Side-chain swaps in a nanobody against a Roadblock/LAMTOR2 domain protein

The starting design is a 118-residue nanobody with no reliably predicted position on its target, a bacterial Roadblock/LAMTOR2 domain-containing protein. Every structure and every effect on binding described here comes from computation, not experiment.

Target sequence: MFQAVLKEIVENTEGGIATLLMDFEGIAVDSYSRNGAEFDISTIGAEFSVVLKSIQRAAEMLEAGPTAEVAIQAEKVTTLIRVVNNAYFVAFSMSPDANMGKARYMLRTKVPLLLKELS

Starting nanobody: QVQLVESGGGLVQPGGSLRLSCAASGFTISDAPMTWVRQAPGKGPEWIAAIDLKGNTNRTDSTKGRFTISRDNAKNTLYLQMTSLKPEDTALYYCAKRKLKDGGRYYRGPGTQVTVSS

Folding the sequences together gives this model.
């Protein structure tokens, strides 16, 4: 169930590398990596849960409401993080030259399918 | 009824090893993300290792290389292999089952005490 959606996000985005469904405590639920991926998204994903908690604290200081998305654009890997609900998020890692518009579209349209199974 | 019962704790000298077990009943252990959590006196709970639906594992940086989570689906049992134990590893260790619905709540067992002291 989760695997098919996570795979679809990666494979329909040029440059997609891996997706991870994880809770805010850092516990992975499921993931997909394109063949030959060199990093373990589950291990890296635990760091994202810590980062997201810190970002939400800053958003509260700004009175900005709940965080919906975080983008980490780095030299060799870009990661988009989409909050699914108050318990879960999806991290989507891709090449730095991936089409960000397509990546965001895939997350926006496919993450609700994950939410259906998590609600 | 989901039940989790931990065992294998005890008193061990620094540098020692222990293998913790978590016997699960009321569900198939491979159908849920599972985790080991520890809680030292006067501190909040700290997750240490997790295994996802695919069987992929991850662990906290503080125990990197020393603690390994695994499961035996035939025995419906989760394990934590601990090596090179240090006094700061002294804590109550319990396993937890991720309840995927209802906002991410966990079922947990009563825990097993690990005490690392000379």
């Amino acid at each position: 169930m989760f695997q098919a959606v996570l795979k679809e996000i990666v494979e329909n985005t040029e440059g997609g590398i891996a997706t991870l469904l994880m809770d805010f405590e850092g516990i992975a639920v499921d993931s997909y990596s394109r063949n030959g991926a060199e990093f373990d998204i589950s291990t890296i994903g635990a760091e994202f849960s810590v980062v997201l908690k810190s970002i939400q604290r800053a958003a509260e200081m700004l009175e900005a409401g709940p965080t919906a998305e975080v983008a980490i654009q780095a030299e060799k890997v870009t990661t988009l993080i989409r909050v699914v609900n108050n318990a879960y998020f999806v991290a989507f890692s891709m090449s730095p030259d991936a089409n960000m518009g397509k990546a965001r579209y895939m997350l926006r349209t496919k993450v609700p399918l994950l939410l259906k199974e998590l609600s | 009824q989901v039940q989790l019962v931990e065992s294998g704790g005890g008193l061990v000298q620094p540098g020692g090893s222990l293998r913790l077990s978590c016997a699960a009943s009321g569900f198939t252990i491979s159908d849920a993300p599972m985790t080991w959590v520890r809680q030292a006196p006067g501190k909040g709970p700290e997750w240490i290792a997790a295994i996802d639906l695919k069987g992929n594992t991850n662990r906290t940086d503080s125990t990197k290389g020393r603690f390994t989570i695994s499961r035996d689906n035939a025995k419906n049992t989760l394990y934590l292999q601990m090596t090179s134990l240090k006094p700061e590893d002294t804590a109550l260790y319990y396993c937890a089952k991720r309840k995927l619905k209802d906002g991410g709540r966990y079922y947990r067992g009563p825990g097993t005490q690990v005490t690392v002291s000379s």

Residues are numbered sequentially along each chain, not by an antibody scheme. The binder's three variable loops are CDR1, CDR2 and CDR3, and all swaps are in the binder. Each variant is made from the best design so far, called the parent.

We begin with N58D in CDR2, which is predicted to underperform the parent. The swap turns a neutral amide into a negative carboxylate of similar size. Neither design settles on the target, so there are no contacts to explain the result.

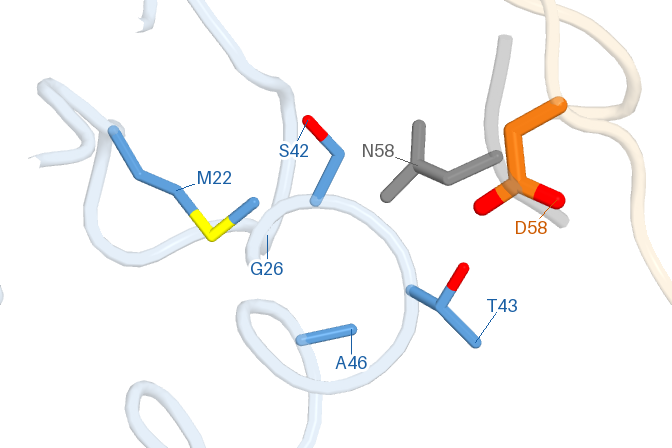
N58D near target M22, G26 and S42, with the old side chain gray, the new one orange and target residues blue. Here and below, any dashes link polar atoms that lie close in one sampled model; the text counts only contacts that most of the models share.

In the calculations, D52N in CDR2 is predicted to weaken binding. This is the reverse chemistry, removing a charge while keeping the shape. The binder's placement is again uncertain, so the cause is unclear, and D52 stays.

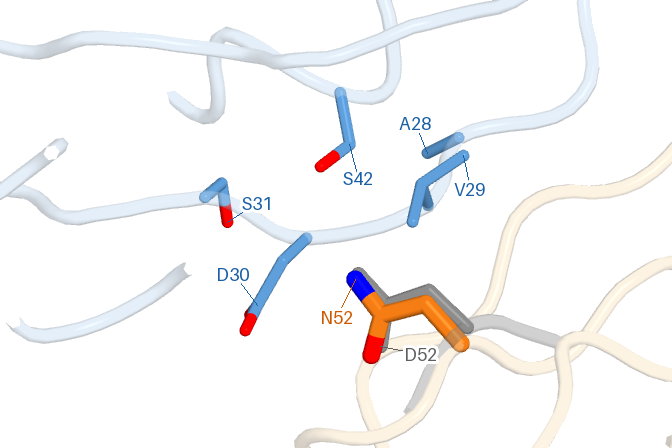
D52N with target A28, V29, D30 and S31.

In the D102Y variant, the modelled interaction with the target is weakened. A small acidic residue in CDR3 becomes a large aromatic one, but the added surface yields no definite binding arrangement. The starting design remains the parent.

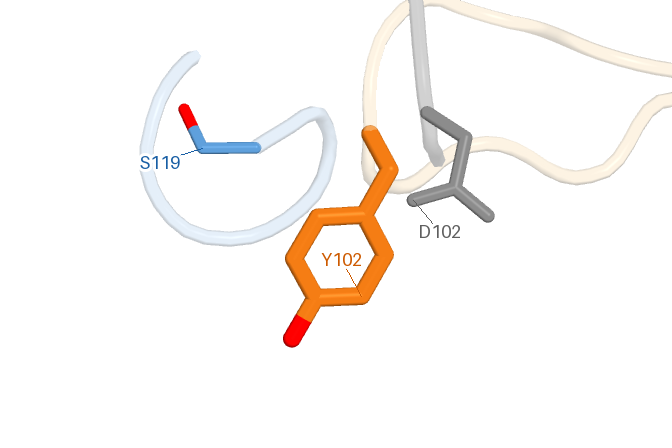
D102Y with target S119.

With the parent as the baseline, L100W lowers predicted affinity. This CDR3 position stays hydrophobic while becoming much bulkier. Without a dependable structure for either complex, we cannot tell whether size is the problem. Leucine stays.

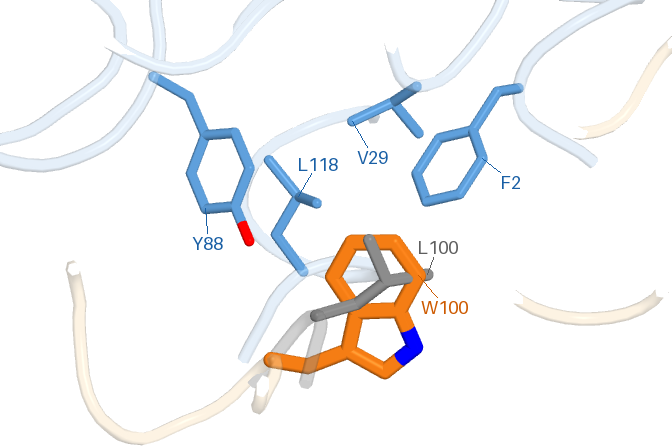
L100W with target F2, V29, Y88 and L118.

K99V, also in CDR3, is predicted to outperform the parent. The binder now takes a defined position, yet V99 only grazes target Y88, so direct contact explains little. Perhaps a short, branched residue in place of a flexible, charged one helps the loop hold a suitable shape. K99V is carried forward.

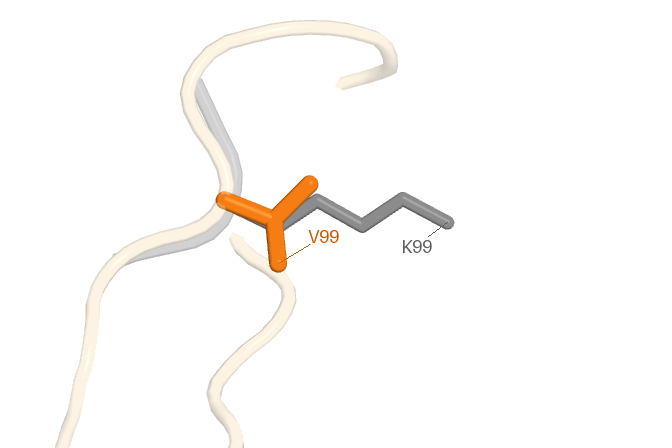
K99V, with no target residue near enough to be drawn.

Computation predicts that L100M weakens binding greatly. In the parent, L100 rests against target F2 on a helix and V29 on a strand, while its backbone hydrogen-bonds to target Y88. With methionine, the binder's position becomes uncertain again. Both side chains are hydrophobic and similar in size, which suggests that leucine's branched shape matters. The swap is dropped.

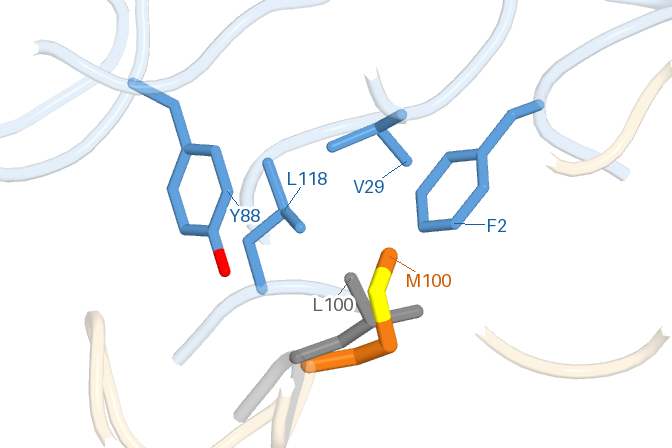
L100M with target F2, V29, Y88 and L118.

In the K54S variant, the predicted interaction is strengthened. The CDR2 lysine only brushes target Q3, D30, S31 and Y32, whereas serine forms a hydrogen bond to D30. A nearby opposite charge does not guarantee a salt bridge, and a short hydroxyl seems to suit this spot better. Elsewhere, binder A50 gains contact with target I27, and binder W47 loses contact with target G26. K54S joins the parent.

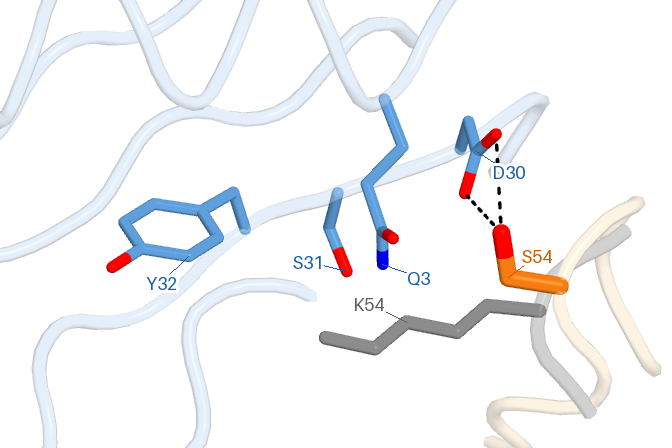
K54S with target Q3, D30, S31 and Y32.

Relative to the parent, P33V and G103E together raise predicted affinity. In CDR1, valine lies against target V29, as proline does in the parent. In CDR3, glycine's faint touch on target A87 gives way to a glutamate with no consistent partner.

The larger changes are elsewhere. Binder W47, L100 and K101 gain packing against target G26, Y88 and E117, respectively, while binder A50 leaves target I27 and binder Y106 loses a hydrogen bond to target D23. The interface appears to resettle, and neither swap can be credited alone. Both are carried forward.

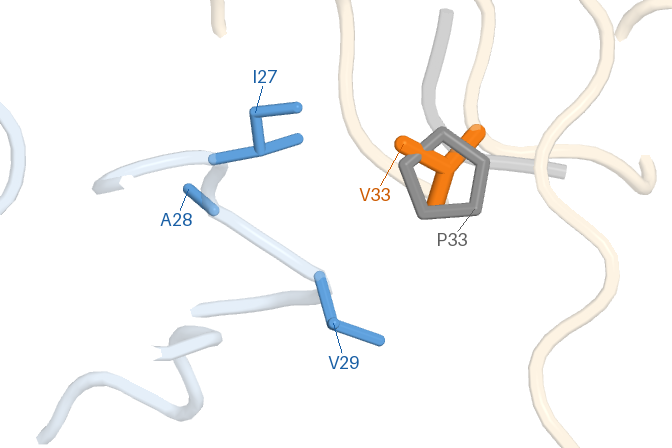
P33V with target I27, A28 and V29.

V33I is predicted to fall short of the parent. Isoleucine adds one carbon and still meets target V29. Binder L100 gains contact with target L118, but binder R98 loses its packing against target D23. The extra bulk may nudge the binder into a poorer overall fit, and valine stays.

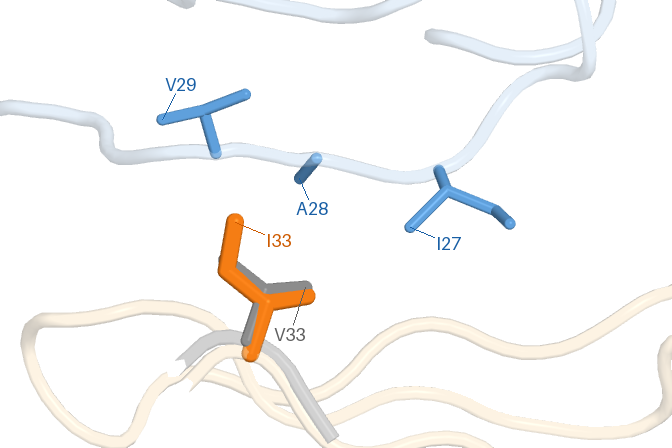
V33I with target I27, A28 and V29.

In the calculations, S54Y with K101W is predicted to weaken binding sharply. The parent's S54 hydrogen-bonds to target Q3 and D30, and its K101, in CDR3, lies along E117, L118 and S119 at the target's C terminus. With large aromatics at both sites, the binder has no reliable placement. Either ring could crowd its site, and the pair is discarded.

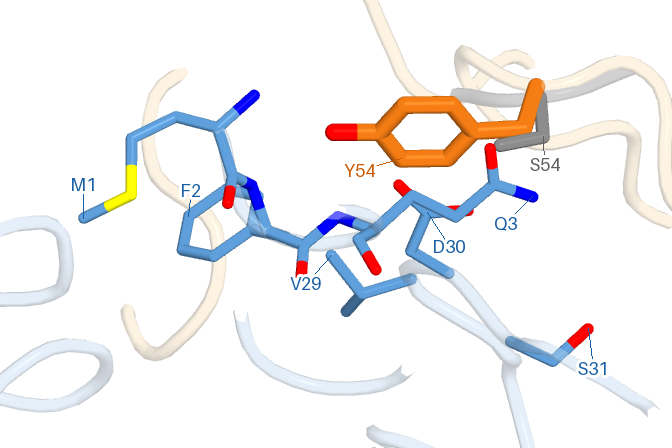
S54Y, laid onto the parent's pose, with target F2, Q3, D30 and S31.

In the variant combining L53Q and K101F, the modelled interaction is greatly weakened. In the parent, L53 of CDR2 nestles against target F2 and V29 and shares a backbone-to-backbone hydrogen bond with V29. Glutamine makes that hydrophobic side chain polar, while phenylalanine removes the positive charge beside target E117. No dependable complex emerges, and we cannot divide the blame. Neither swap is kept.

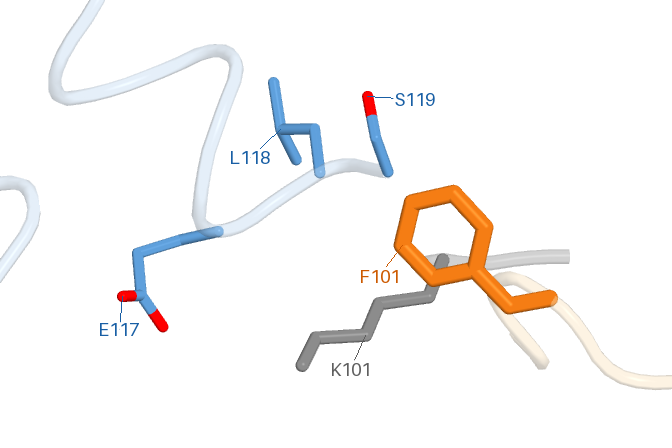
K101F, laid onto the parent's pose, with target E117, L118 and S119.

Against the same baseline, L53K alone lowers predicted affinity steeply. This time position 53 is isolated, and changing it is enough to unsettle the binder. Burying a charge against target F2 and V29 would mean stripping away its water with little in return. A need for nonpolar packing would fit the glutamine variant too. L53 stays.

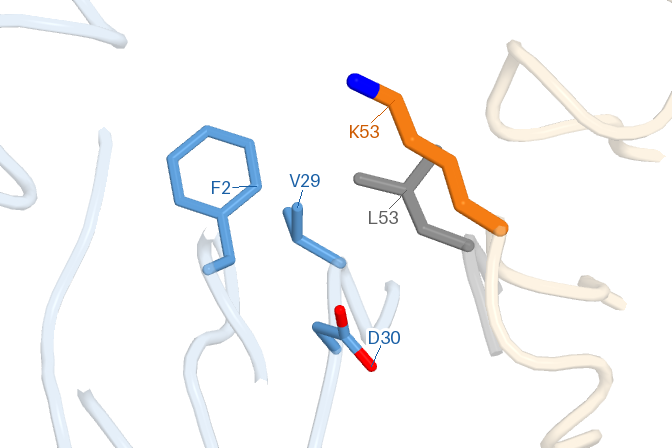
L53K, laid onto the parent's pose, with target F2, V29 and D30.

D52L with L53Q is predicted to underperform the parent by a wide margin. Binder D52 sits against target A28, V29 and D30, which puts two negative charges close together. Leucine would remove that repulsion, yet the variant has no well-defined position. Because L53 is lost as well, we learn little about D52L by itself. The parent is unchanged.

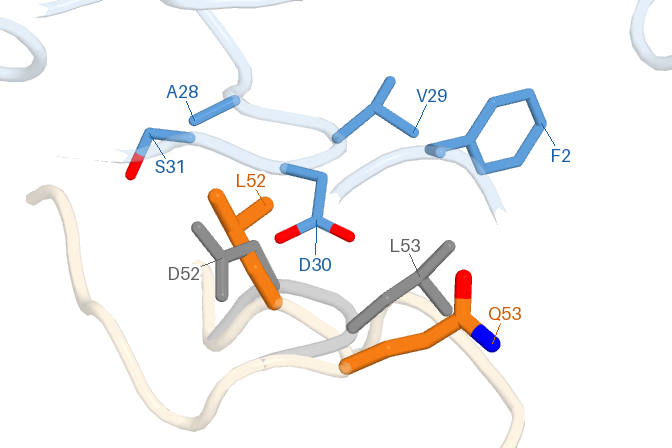
D52L and L53Q, laid onto the parent's pose, with target F2, A28, V29 and D30.

Computation predicts weaker binding for S54G with L100F. Glycine gives up serine's hydrogen bonds to target Q3 and D30 and merely skims D30. Phenylalanine still meets target F2 and V29 and reaches L118, but lacks leucine's packing and backbone hydrogen bond with target Y88. Binder K101 also loses contact with target E117 and L118, perhaps displaced by the ring next door. Both loops lose something, and neither swap is kept.

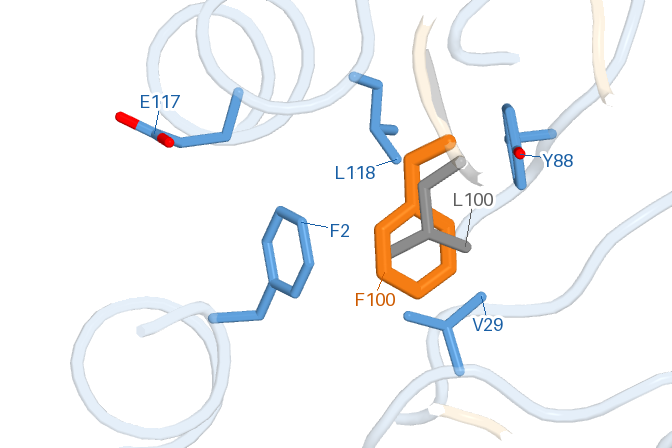
L100F with target F2, V29, Y88, E117 and L118.

In the K101I variant, the predicted interaction is much weaker. Lysine spans target E117, L118 and S119, while isoleucine touches only S119, and binder L100 loses its packing against target Y88. The likely lesson is that lysine's long, flexible chain is useful packing surface. Its charge may also suit the acidic surroundings, although no salt bridge is modelled. K101 stays.

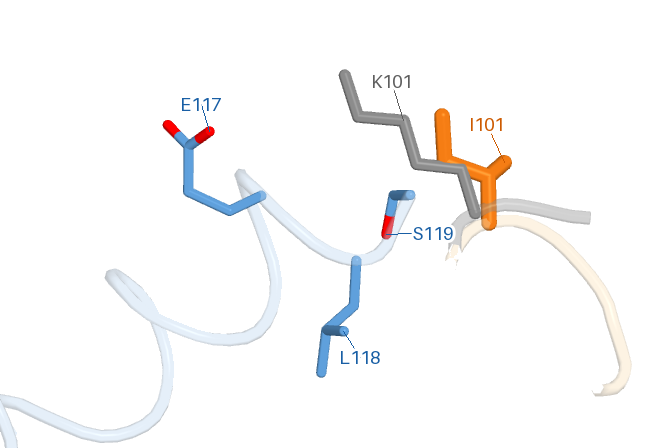
K101I with target E117, L118 and S119.

With the parent as the baseline, N56R and E103T together raise predicted affinity. In CDR2, arginine keeps asparagine's hydrogen bond to target S31, adds another to the S31 backbone, and forms a salt bridge with target D30. In CDR3, threonine settles against target A87 and Y88, where glutamate makes no lasting contact.

Binder W47 also gains packing against target E25. In exchange, binder R98 loses its packing and salt bridge with target D23, and binder L100 loses its packing against target Y88. Both swaps make plausible contributions that we cannot separate, and both are kept.

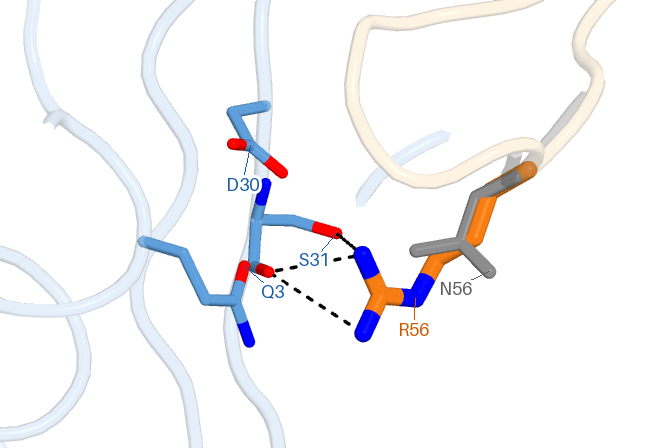
N56R with target Q3, D30 and S31.

D52W is predicted to fall far below the parent. Aspartate fits against target A28, V29 and D30, and with tryptophan the binder can no longer be placed reliably. Crowding is a likely cause, but it would not explain the earlier result for the similarly sized asparagine. The carboxylate itself may help organize CDR2, though the contacts do not show this. D52 stays.

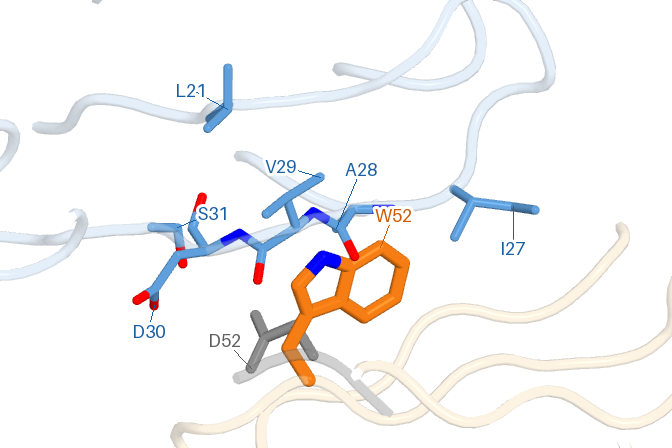
D52W, laid onto the parent's pose, with target I27, A28, V29 and D30.

The best design overall is therefore the variant that adds N56R and E103T. Relative to the start, it carries P33V, K54S, N56R, K99V and G103T. Its predicted binding is far better, and its interface is modelled with confidence.

Final nanobody: QVQLVESGGGLVQPGGSLRLSCAASGFTISDAVMTWVRQAPGKGPEWIAAIDLSGRTNRTDSTKGRFTISRDNAKNTLYLQMTSLKPEDTALYYCAKRVLKDTGRYYRGPGTQVTVSS

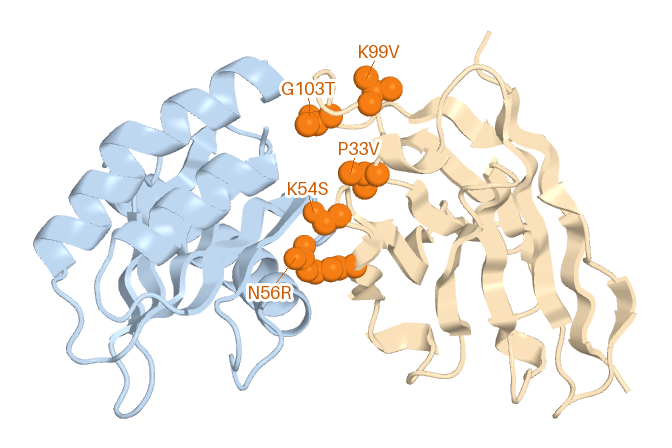
The whole final complex, with the target pale blue, the binder pale orange and side chains that differ from the start as orange spheres.

What does this target want from a binder? The predictions favor a hydrophobic center on target F2 and V29, covered by leucines at binder positions 53 and 100, with a compact valine at 33 also meeting V29. Backbone hydrogen bonds tie L53 to target V29 and L100 to target Y88. Beside this center, binder T35, framework W47 and N58 hold the target loop from E25 to I27, and binder R98 forms a salt bridge with target E25.

Around target Q3, D30 and S31, the predictions favor polar groups of suitable reach: a short serine at binder position 54 and a long, positive arginine at 56. In CDR3, they favor valine over lysine at 99, a lysine at 101 to lie along target E117 and L118, and a small threonine at 103 against target A87 and Y88. The support for R56 and T103 comes only as a pair.

The changes to avoid are polar or charged residues at binder position 53, extra bulk at 33, and the replacement of L100 or K101 with the other hydrophobic shapes tried here. Binder D52 is also best left alone despite the like charge on target D30, since every variant that replaces it is predicted to bind less well.